A binder for this site on a DUF1795 domain-containing protein from Pseudomonadota has to cover nonpolar side chains spread over strands, a helix and loops, while accommodating the polar groups among them. Burying carbon tends to pay, but taking water from a polar group is costly unless a new partner replaces it.

Target sequence: MQYQINEGSFSVPDGMQDNSINVLLAGHSGLGFSVVVTRSRLEPGETFEQLVNRQLQLLGQQFSMAEFTDRSDHKDPASGQLRAIEYAVQFKQDGVMVYQRQVGYLLGNTGNVVVMTAAAQAPLSDAQLTQWRAIRASFKPA

Starting binder, a 75-residue minibinder: MTLSEYEKILKPVLKQYLIIAIAAESRAAGEEPDYSKASVEMSMDKDDDGNEYLYIDFYYGDELLGENRVPVPKD

The predicted pose of the binder on its target:
Amino acid sequence: MQYQINEGSFSVPDGMQDNSINVLLAGHSGLGFSVVVTRSRLEPGETFEQLVNRQLQLLGQQFSMAEFTDRSDHKDPASGQLRAIEYAVQFKQDGVMVYQRQVGYLLGNTGNVVVMTAAAQAPLSDAQLTQWRAIRASFKPA
Amino acid sequence: MTLSEYEKILKPVLKQYLIIAIAAESRAAGEEPDYSKASVEMSMDKDDDGNEYLYIDFYYGDELLGENRVPVPKD
Repeated sequence: MQYQINEGSFSVPDGMQDNSINVLLAGHSGLGFSVVVTRSRLEPGETFEQLVNRQLQLLGQQFSMAEFTDRSDHKDPASGQLRAIEYAVQFKQDGVMVYQRQVGYLLGNTGNVVVMTAAAQAPLSDAQLTQWRAIRASFKPA
Repeated sequence: MTLSEYEKILKPVLKQYLIIAIAAESRAAGEEPDYSKASVEMSMDKDDDGNEYLYIDFYYGDELLGENRVPVPKD
């Protein structure tokens, strides 16, 4: 199969799994947060909401003072299928509070999930949330 | 941004992902993982042309699971 990265493409045997991570660092542009893209896959018989709940439960078990708030859902207008779930995420790591926004997208009927995370040193300001929402809205599945 | 600043904002996200990935693999194998062994190490370096990169190494105990190289924006 042909595998594409930003720098080009190459062929790999069929059946290899893409476990890549994309890290987009904030520069001098004034965005104020970085974007991390990660990938997950539904287990057999698992719904998208069940995957999200399972992963949040695991994170709540592994991280101190974890809170998942401000849930936002997006459904496919034609089918009514839940296609994206977003949370504001905070927790304590090594004595320091961490603040994030995470949105998961269910990719068609493949069982693949993409998660985009806004990573910052403080809760996102209103201006940063506006930028985050624009990034989120621009997501176009292949 | 400095390495310390990148570590503060990125290590938690990357550790979250690593924990999720370990959990998925361990369920497939029918094993119980030790999540305390999950760690993420970061470093920064420049090439001969002055391009700066952030290196991200994923570990389970002493086993390197993978490395990611990320270009650092200039200024």

All structures and outcomes here are predictions, with no experimental affinity measurements behind them. Each candidate is made from and compared with the working design, the best so far, which is initially the starting binder.

Candidate 1 changes L to K at position 10 and R to E at position 27, both in the binder's first helix, and is computed to be strongly unfavorable. Originally, binder L10 rests on target V23, and binder R27 forms a salt bridge with target E43. The candidate cannot be placed reliably, so its contacts are unknown. Burying a charge and reversing an ion pair are both plausible costs.

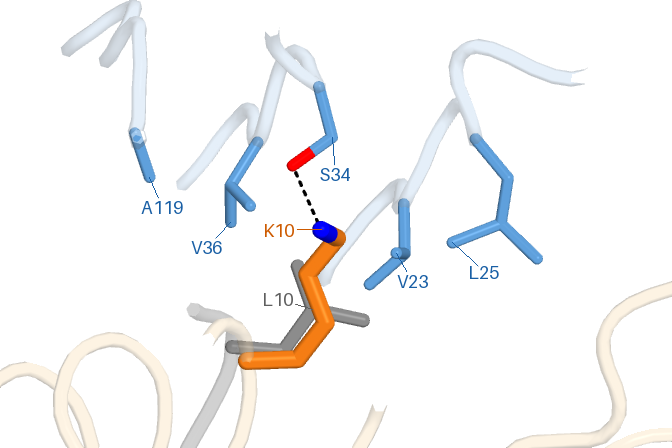
L to K at position 10, with the old side chain gray, the new one orange, and target V23, L25 and V36 among the blue residues. Here and below, any dashes link polar atoms that lie close in one sampled model; only those that persist from model to model count as bonds in the text.

Candidate 2, E to D at position 5 and K to R at position 8, is predicted to be neutral. These helix positions initially have little contact with the target, and both new residues hydrogen-bond to target Q121. Such peripheral bonds may merely replace bonds to water. Neither substitution is kept.

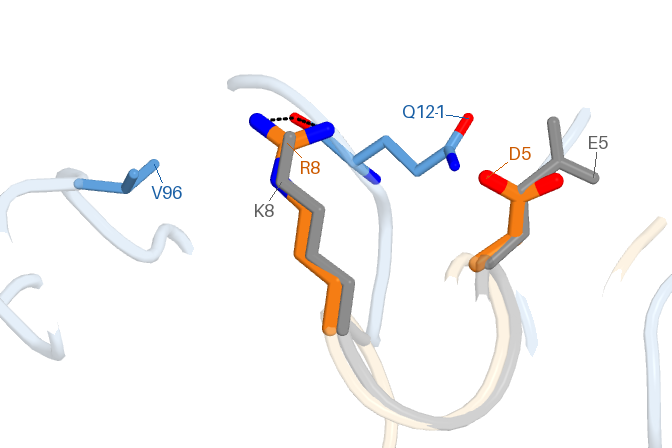
K to R at position 8 and E to D at position 5, with target V96 and Q121.

Candidate 3, A to R at position 21 and F to Y at position 58, is favored by the calculation. The arginine reaches from the helix to target N19, which alanine did not engage, while the ring on the second strand stays against target I21. Binder M1 also gains contact with target A26. The added reach may help, though neither substitution is tested alone. This becomes the working design.

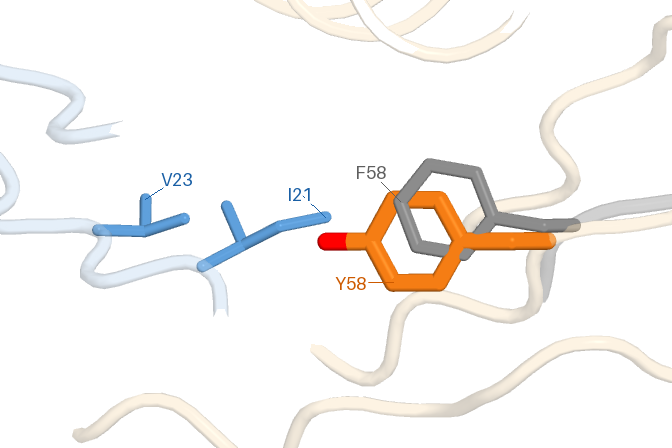
F to Y at position 58, with target I21 and V23.

Candidate 4 combines Q to E at position 16, A to D at position 23 and Y to F at position 35, and the calculation is indifferent. Binder E16 keeps glutamine's hydrogen bonds to target Q100 and Q102 and adds contact with F91. The aspartate meets target L58 more fully than alanine, and the phenylalanine preserves tyrosine's contacts, but binder M1 loses target A26. The working design stands.

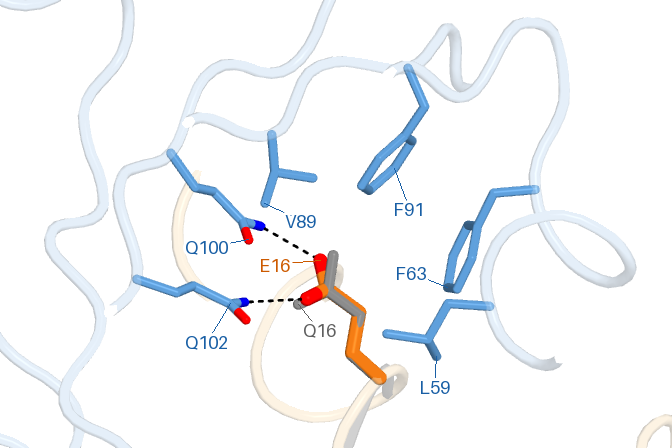
Q to E at position 16, with target F91, Q100 and Q102.

Candidate 5, Y to F at position 35 and E to L at position 52, is computed to be neutral and is set aside. Either ring at loop position 35 lies against target L58 and Q62, suggesting that the hydroxyl is dispensable. Strand position 52 makes no lasting target contact with either residue.

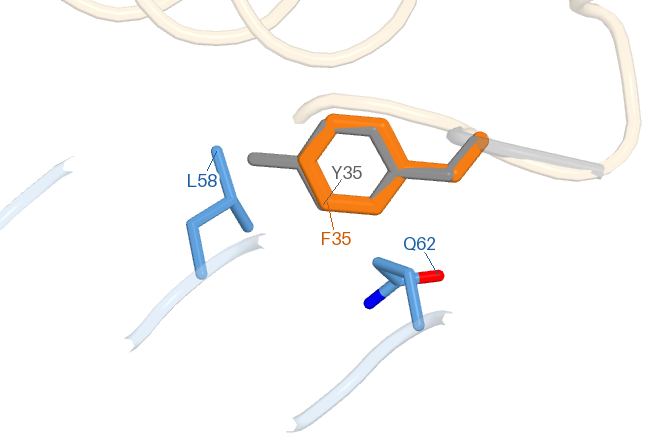
Y to F at position 35, with target L58 and Q62.

Candidate 6, Q to E at position 16 and Y to M at position 58, is predicted to be beneficial. The glutamate again bonds to target Q100 and Q102 and adds F91, methionine replaces the ring against target I21, and binder I19 gains target L59. Since the glutamate also appeared in a neutral candidate, a better fit by flexible methionine is a reasonable but unproven explanation. Both substitutions are carried forward.

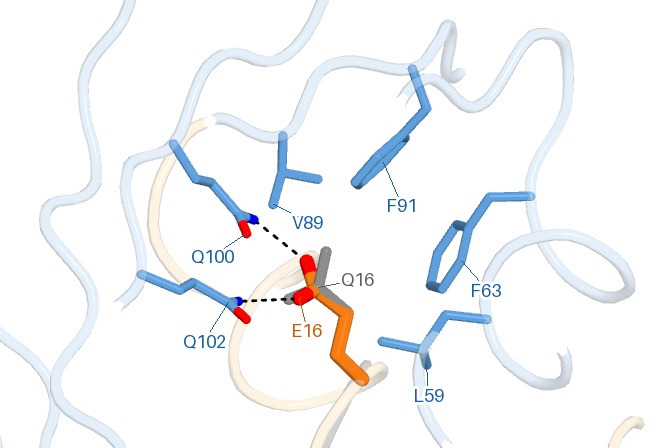
Q to E at position 16, with target L59, F63, F91, Q100 and Q102.

Candidate 7 changes M to Y at position 1, Y to L at position 6 and V to M at position 70, and is disfavored by the calculation. The terminal tyrosine adds hydrogen bonds to target G27 and H28, and the methionine keeps valine's partners, target V23 and L25. Binder L6 still touches target L25 but cannot make tyrosine's bond to the A26 backbone. That loss, with thinner packing along the helix, may outweigh the gains. Nothing is retained.

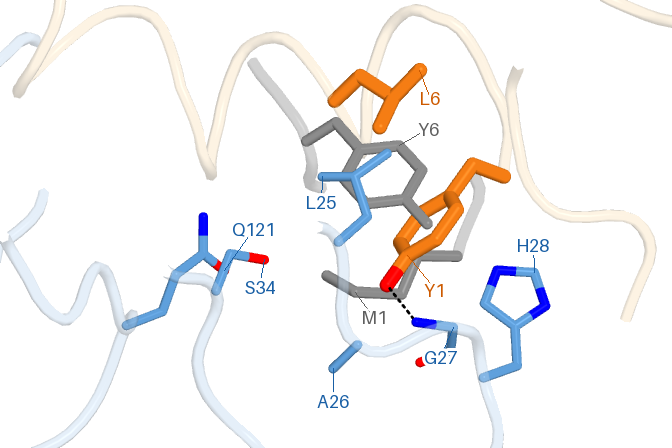
M to Y at position 1 and Y to L at position 6, with target L25, A26, G27 and H28.

Candidate 8, Y to Q at position 6 and P to K at position 73, is computed to be unfavorable and is dropped. Glutamine bonds to target S34 instead of the A26 backbone. Lysine gives up the loop proline's contacts with target L25 and G27, and binder L54 also leaves L25. Uncovering this target leucine is a likely cost.

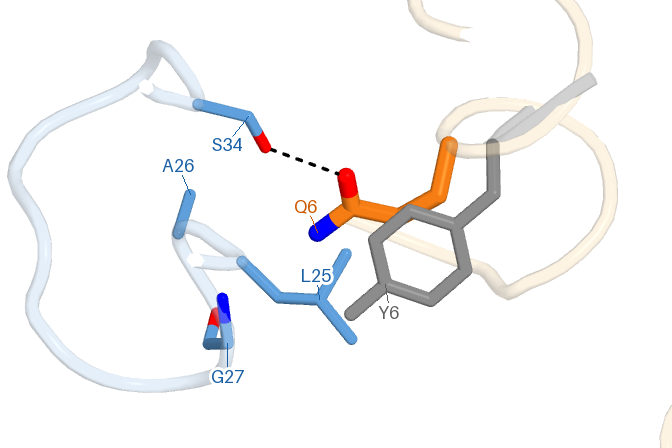
Y to Q at position 6, with target L25, A26 and S34.

Candidate 9, I to R at position 19 and P to Q at position 71, is predicted to be strongly deleterious and is discarded. Binder I19 nestles among L58, L59, Q62 and F63 in and just after the target's helix. Arginine retains only Q62, and binder K15 and E16 lose F63 too. Position 71 only grazes target L25 either way, so the disrupted hydrophobic cluster is the likelier cause.

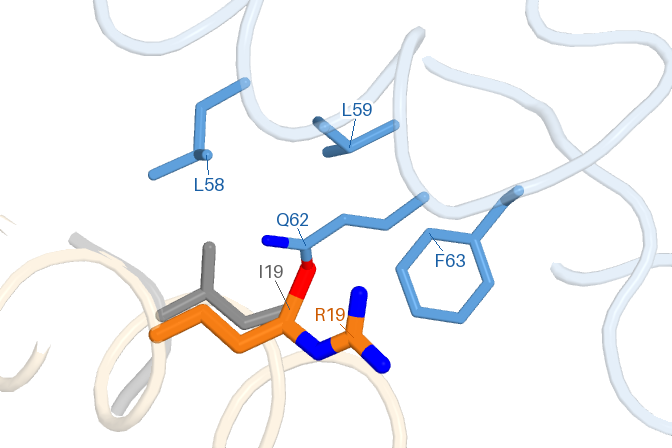
I to R at position 19, with target L58, L59, Q62 and F63.

Candidate 10, R to K at position 21 and E to K at position 25, is disfavored by the calculation and is not kept. Binder K21 only brushes target N19, where arginine packed, and position 25 loses its faint contact there. Lysine preserves arginine's charge but lacks its flat guanidinium group, which may matter, as may the charge reversal one helical turn away.

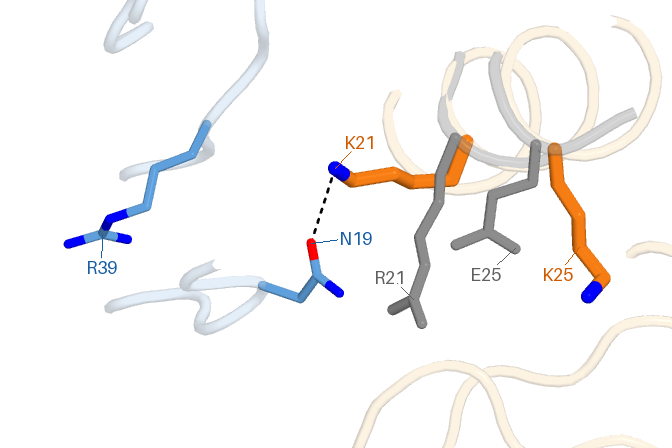
R to K at position 21 and E to K at position 25, with target N19 and R39.

Candidate 11, Y to N at position 17 and Y to P at position 35, is predicted to be deleterious. Binder Y17 bonds to the target N19 backbone and lies against I21 and T38, whereas asparagine keeps only T38. Proline holds target Q62 but loses L58. Both smaller residues probably leave nonpolar surface less well covered, and neither is adopted.

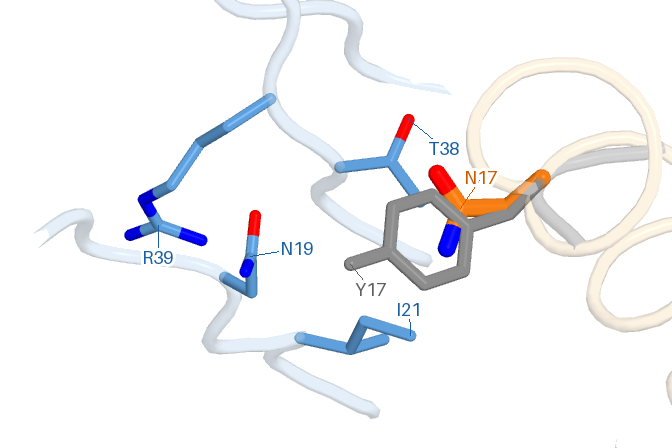
Y to N at position 17, with target N19, I21 and T38.

Candidate 12, Y to F at position 17 and V to L at position 70, is computed to be unfavorable and is set aside. Phenylalanine still meets target I21 and T38 but has no hydroxyl for the N19 backbone. On the third strand, leucine keeps target V23 and L25. The missing bond is the apparent cost, although leucine's extra bulk could contribute.

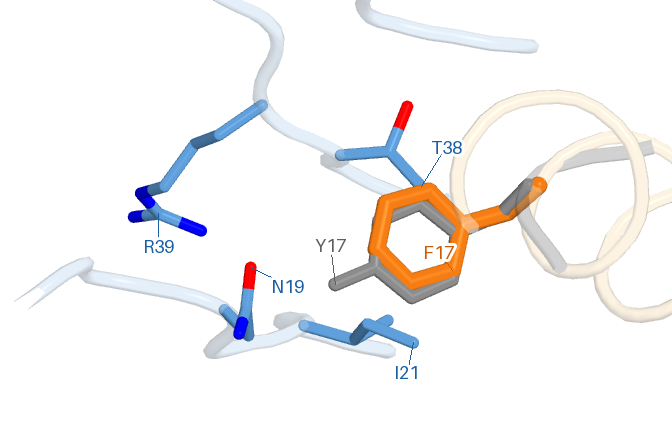
Y to F at position 17, with target N19, I21 and T38.

Candidate 13 combines Y to E at position 6, L to V at position 10 and L to Q at position 54, and the calculation disfavors it. Glutamate hydrogen-bonds to target A26, G27 and S34, and valine touches target V36 as well as V23. However, glutamine nearly loses leucine's contact with target L25, and binder Y17 and R21 disengage from target N19. The extra bonds apparently cannot compensate, so the working design is unchanged.

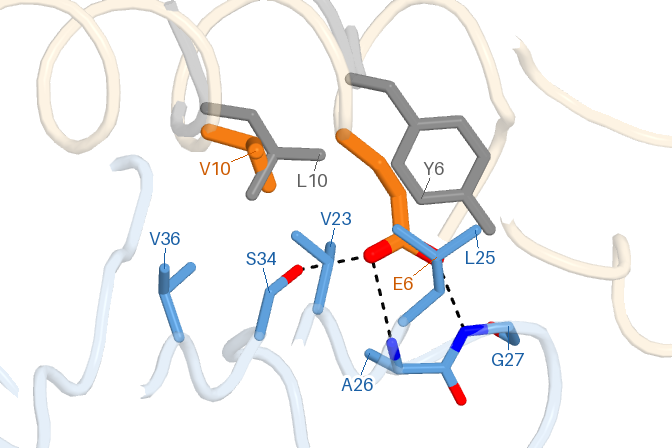
Y to E at position 6 and L to V at position 10, with target V23, A26, G27, S34 and V36.

Candidate 14, Y to L at position 17 and L to K at position 54, is strongly disfavored by the calculation and is dropped. Binder L17 keeps target I21 and T38 without the N19 bond, while the lysine on the second strand abandons target L25. Binder Y6 also loses its bond to target A26. Weakening several anchors together may explain the size of the effect.

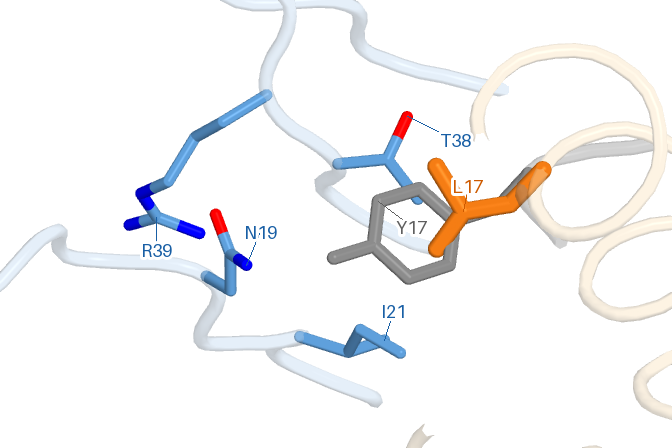
Y to L at position 17, with target N19, I21 and T38.

Candidate 15, K to R at position 8 and Y to F at position 35, is predicted to be neutral and is not adopted. Position 8 trades a glancing contact with target Q121 for one with V96, and the ring stays on target L58 and Q62.

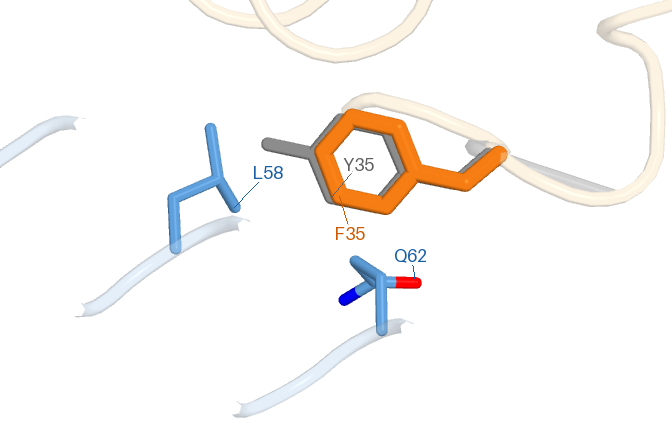
Y to F at position 35, with target L58 and Q62.

Candidate 16, I to R at position 19 and R to E at position 27, is computed to be strongly unfavorable and is discarded. The new arginine hydrogen-bonds to target Q62 but again forfeits L58, L59 and F63. The glutamate replaces a positive charge beside target E43 with a negative one. Lost packing and repulsion probably both contribute.

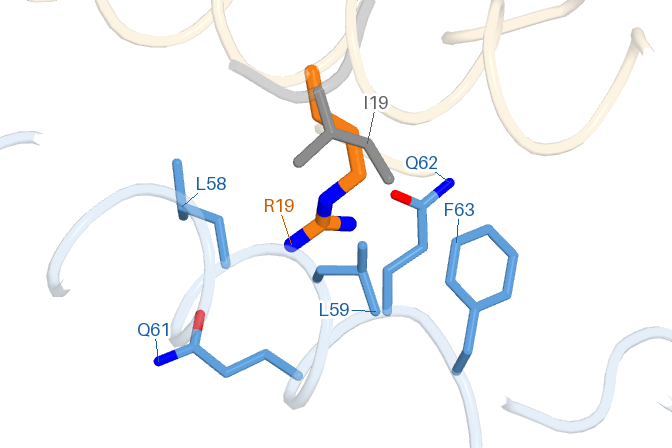
I to R at position 19, with target L58, L59, Q62 and F63.

Candidate 17 changes L to V at position 10, A to D at position 23 and Y to F at position 35, and is predicted to be beneficial. Valine exchanges leucine's packing on target V23 for light contacts with V23, L25, S34 and V36, and phenylalanine keeps target L58 and Q62. The aspartate settles against target L58 and forms a salt bridge with R54. That bridge may help, but the same aspartate formed none in neutral candidate 4, so context seems to matter and no single substitution earns the credit. All three are kept.

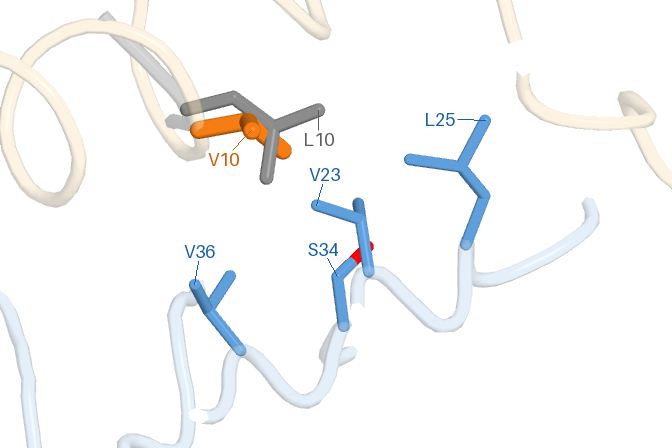
L to V at position 10, with target V23, L25, S34 and V36.

Candidate 17 is the best design overall, and the calculation strongly favors it over the start. It carries the new binder residues V10, E16, R21, D23, F35 and M58.

Final sequence: MTLSEYEKIVKPVLKEYLIIRIDAESRAAGEEPDFSKASVEMSMDKDDDGNEYLYIDMYYGDELLGENRVPVPKD

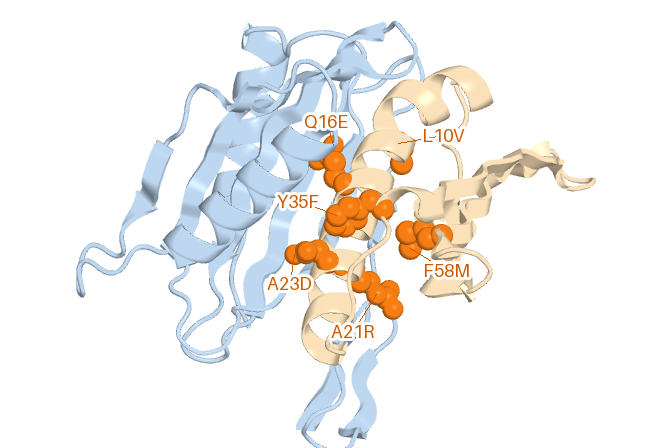
The final complex, with the target pale blue, the binder pale orange, and side chains that differ from the start as orange spheres.

The predictions favor a binder helix with a nonpolar face, where I19 sits among target L58, L59 and F63 and position 10 is aliphatic. Binder I9, P12 and V13 cover the target's strands, though they were never varied. Beyond the helix, the favored arrangement has binder L54, V70 and P73 over target L25, methionine at 58 against target I21, and an aromatic ring at 35.

Among polar contacts, the predictions favor binder tyrosines at 6 and 17, which both pack and bond to the target backbone, along with glutamate at 16 facing target Q100 and Q102 and arginine at 21 beside target N19. Binder D23 and R27 complement target R54 and E43, respectively. The predictions argue against positive charge at binder positions 10, 19 and 54, negative charge at 27, and trading nonpolar coverage for extra hydrogen bonds at the rim.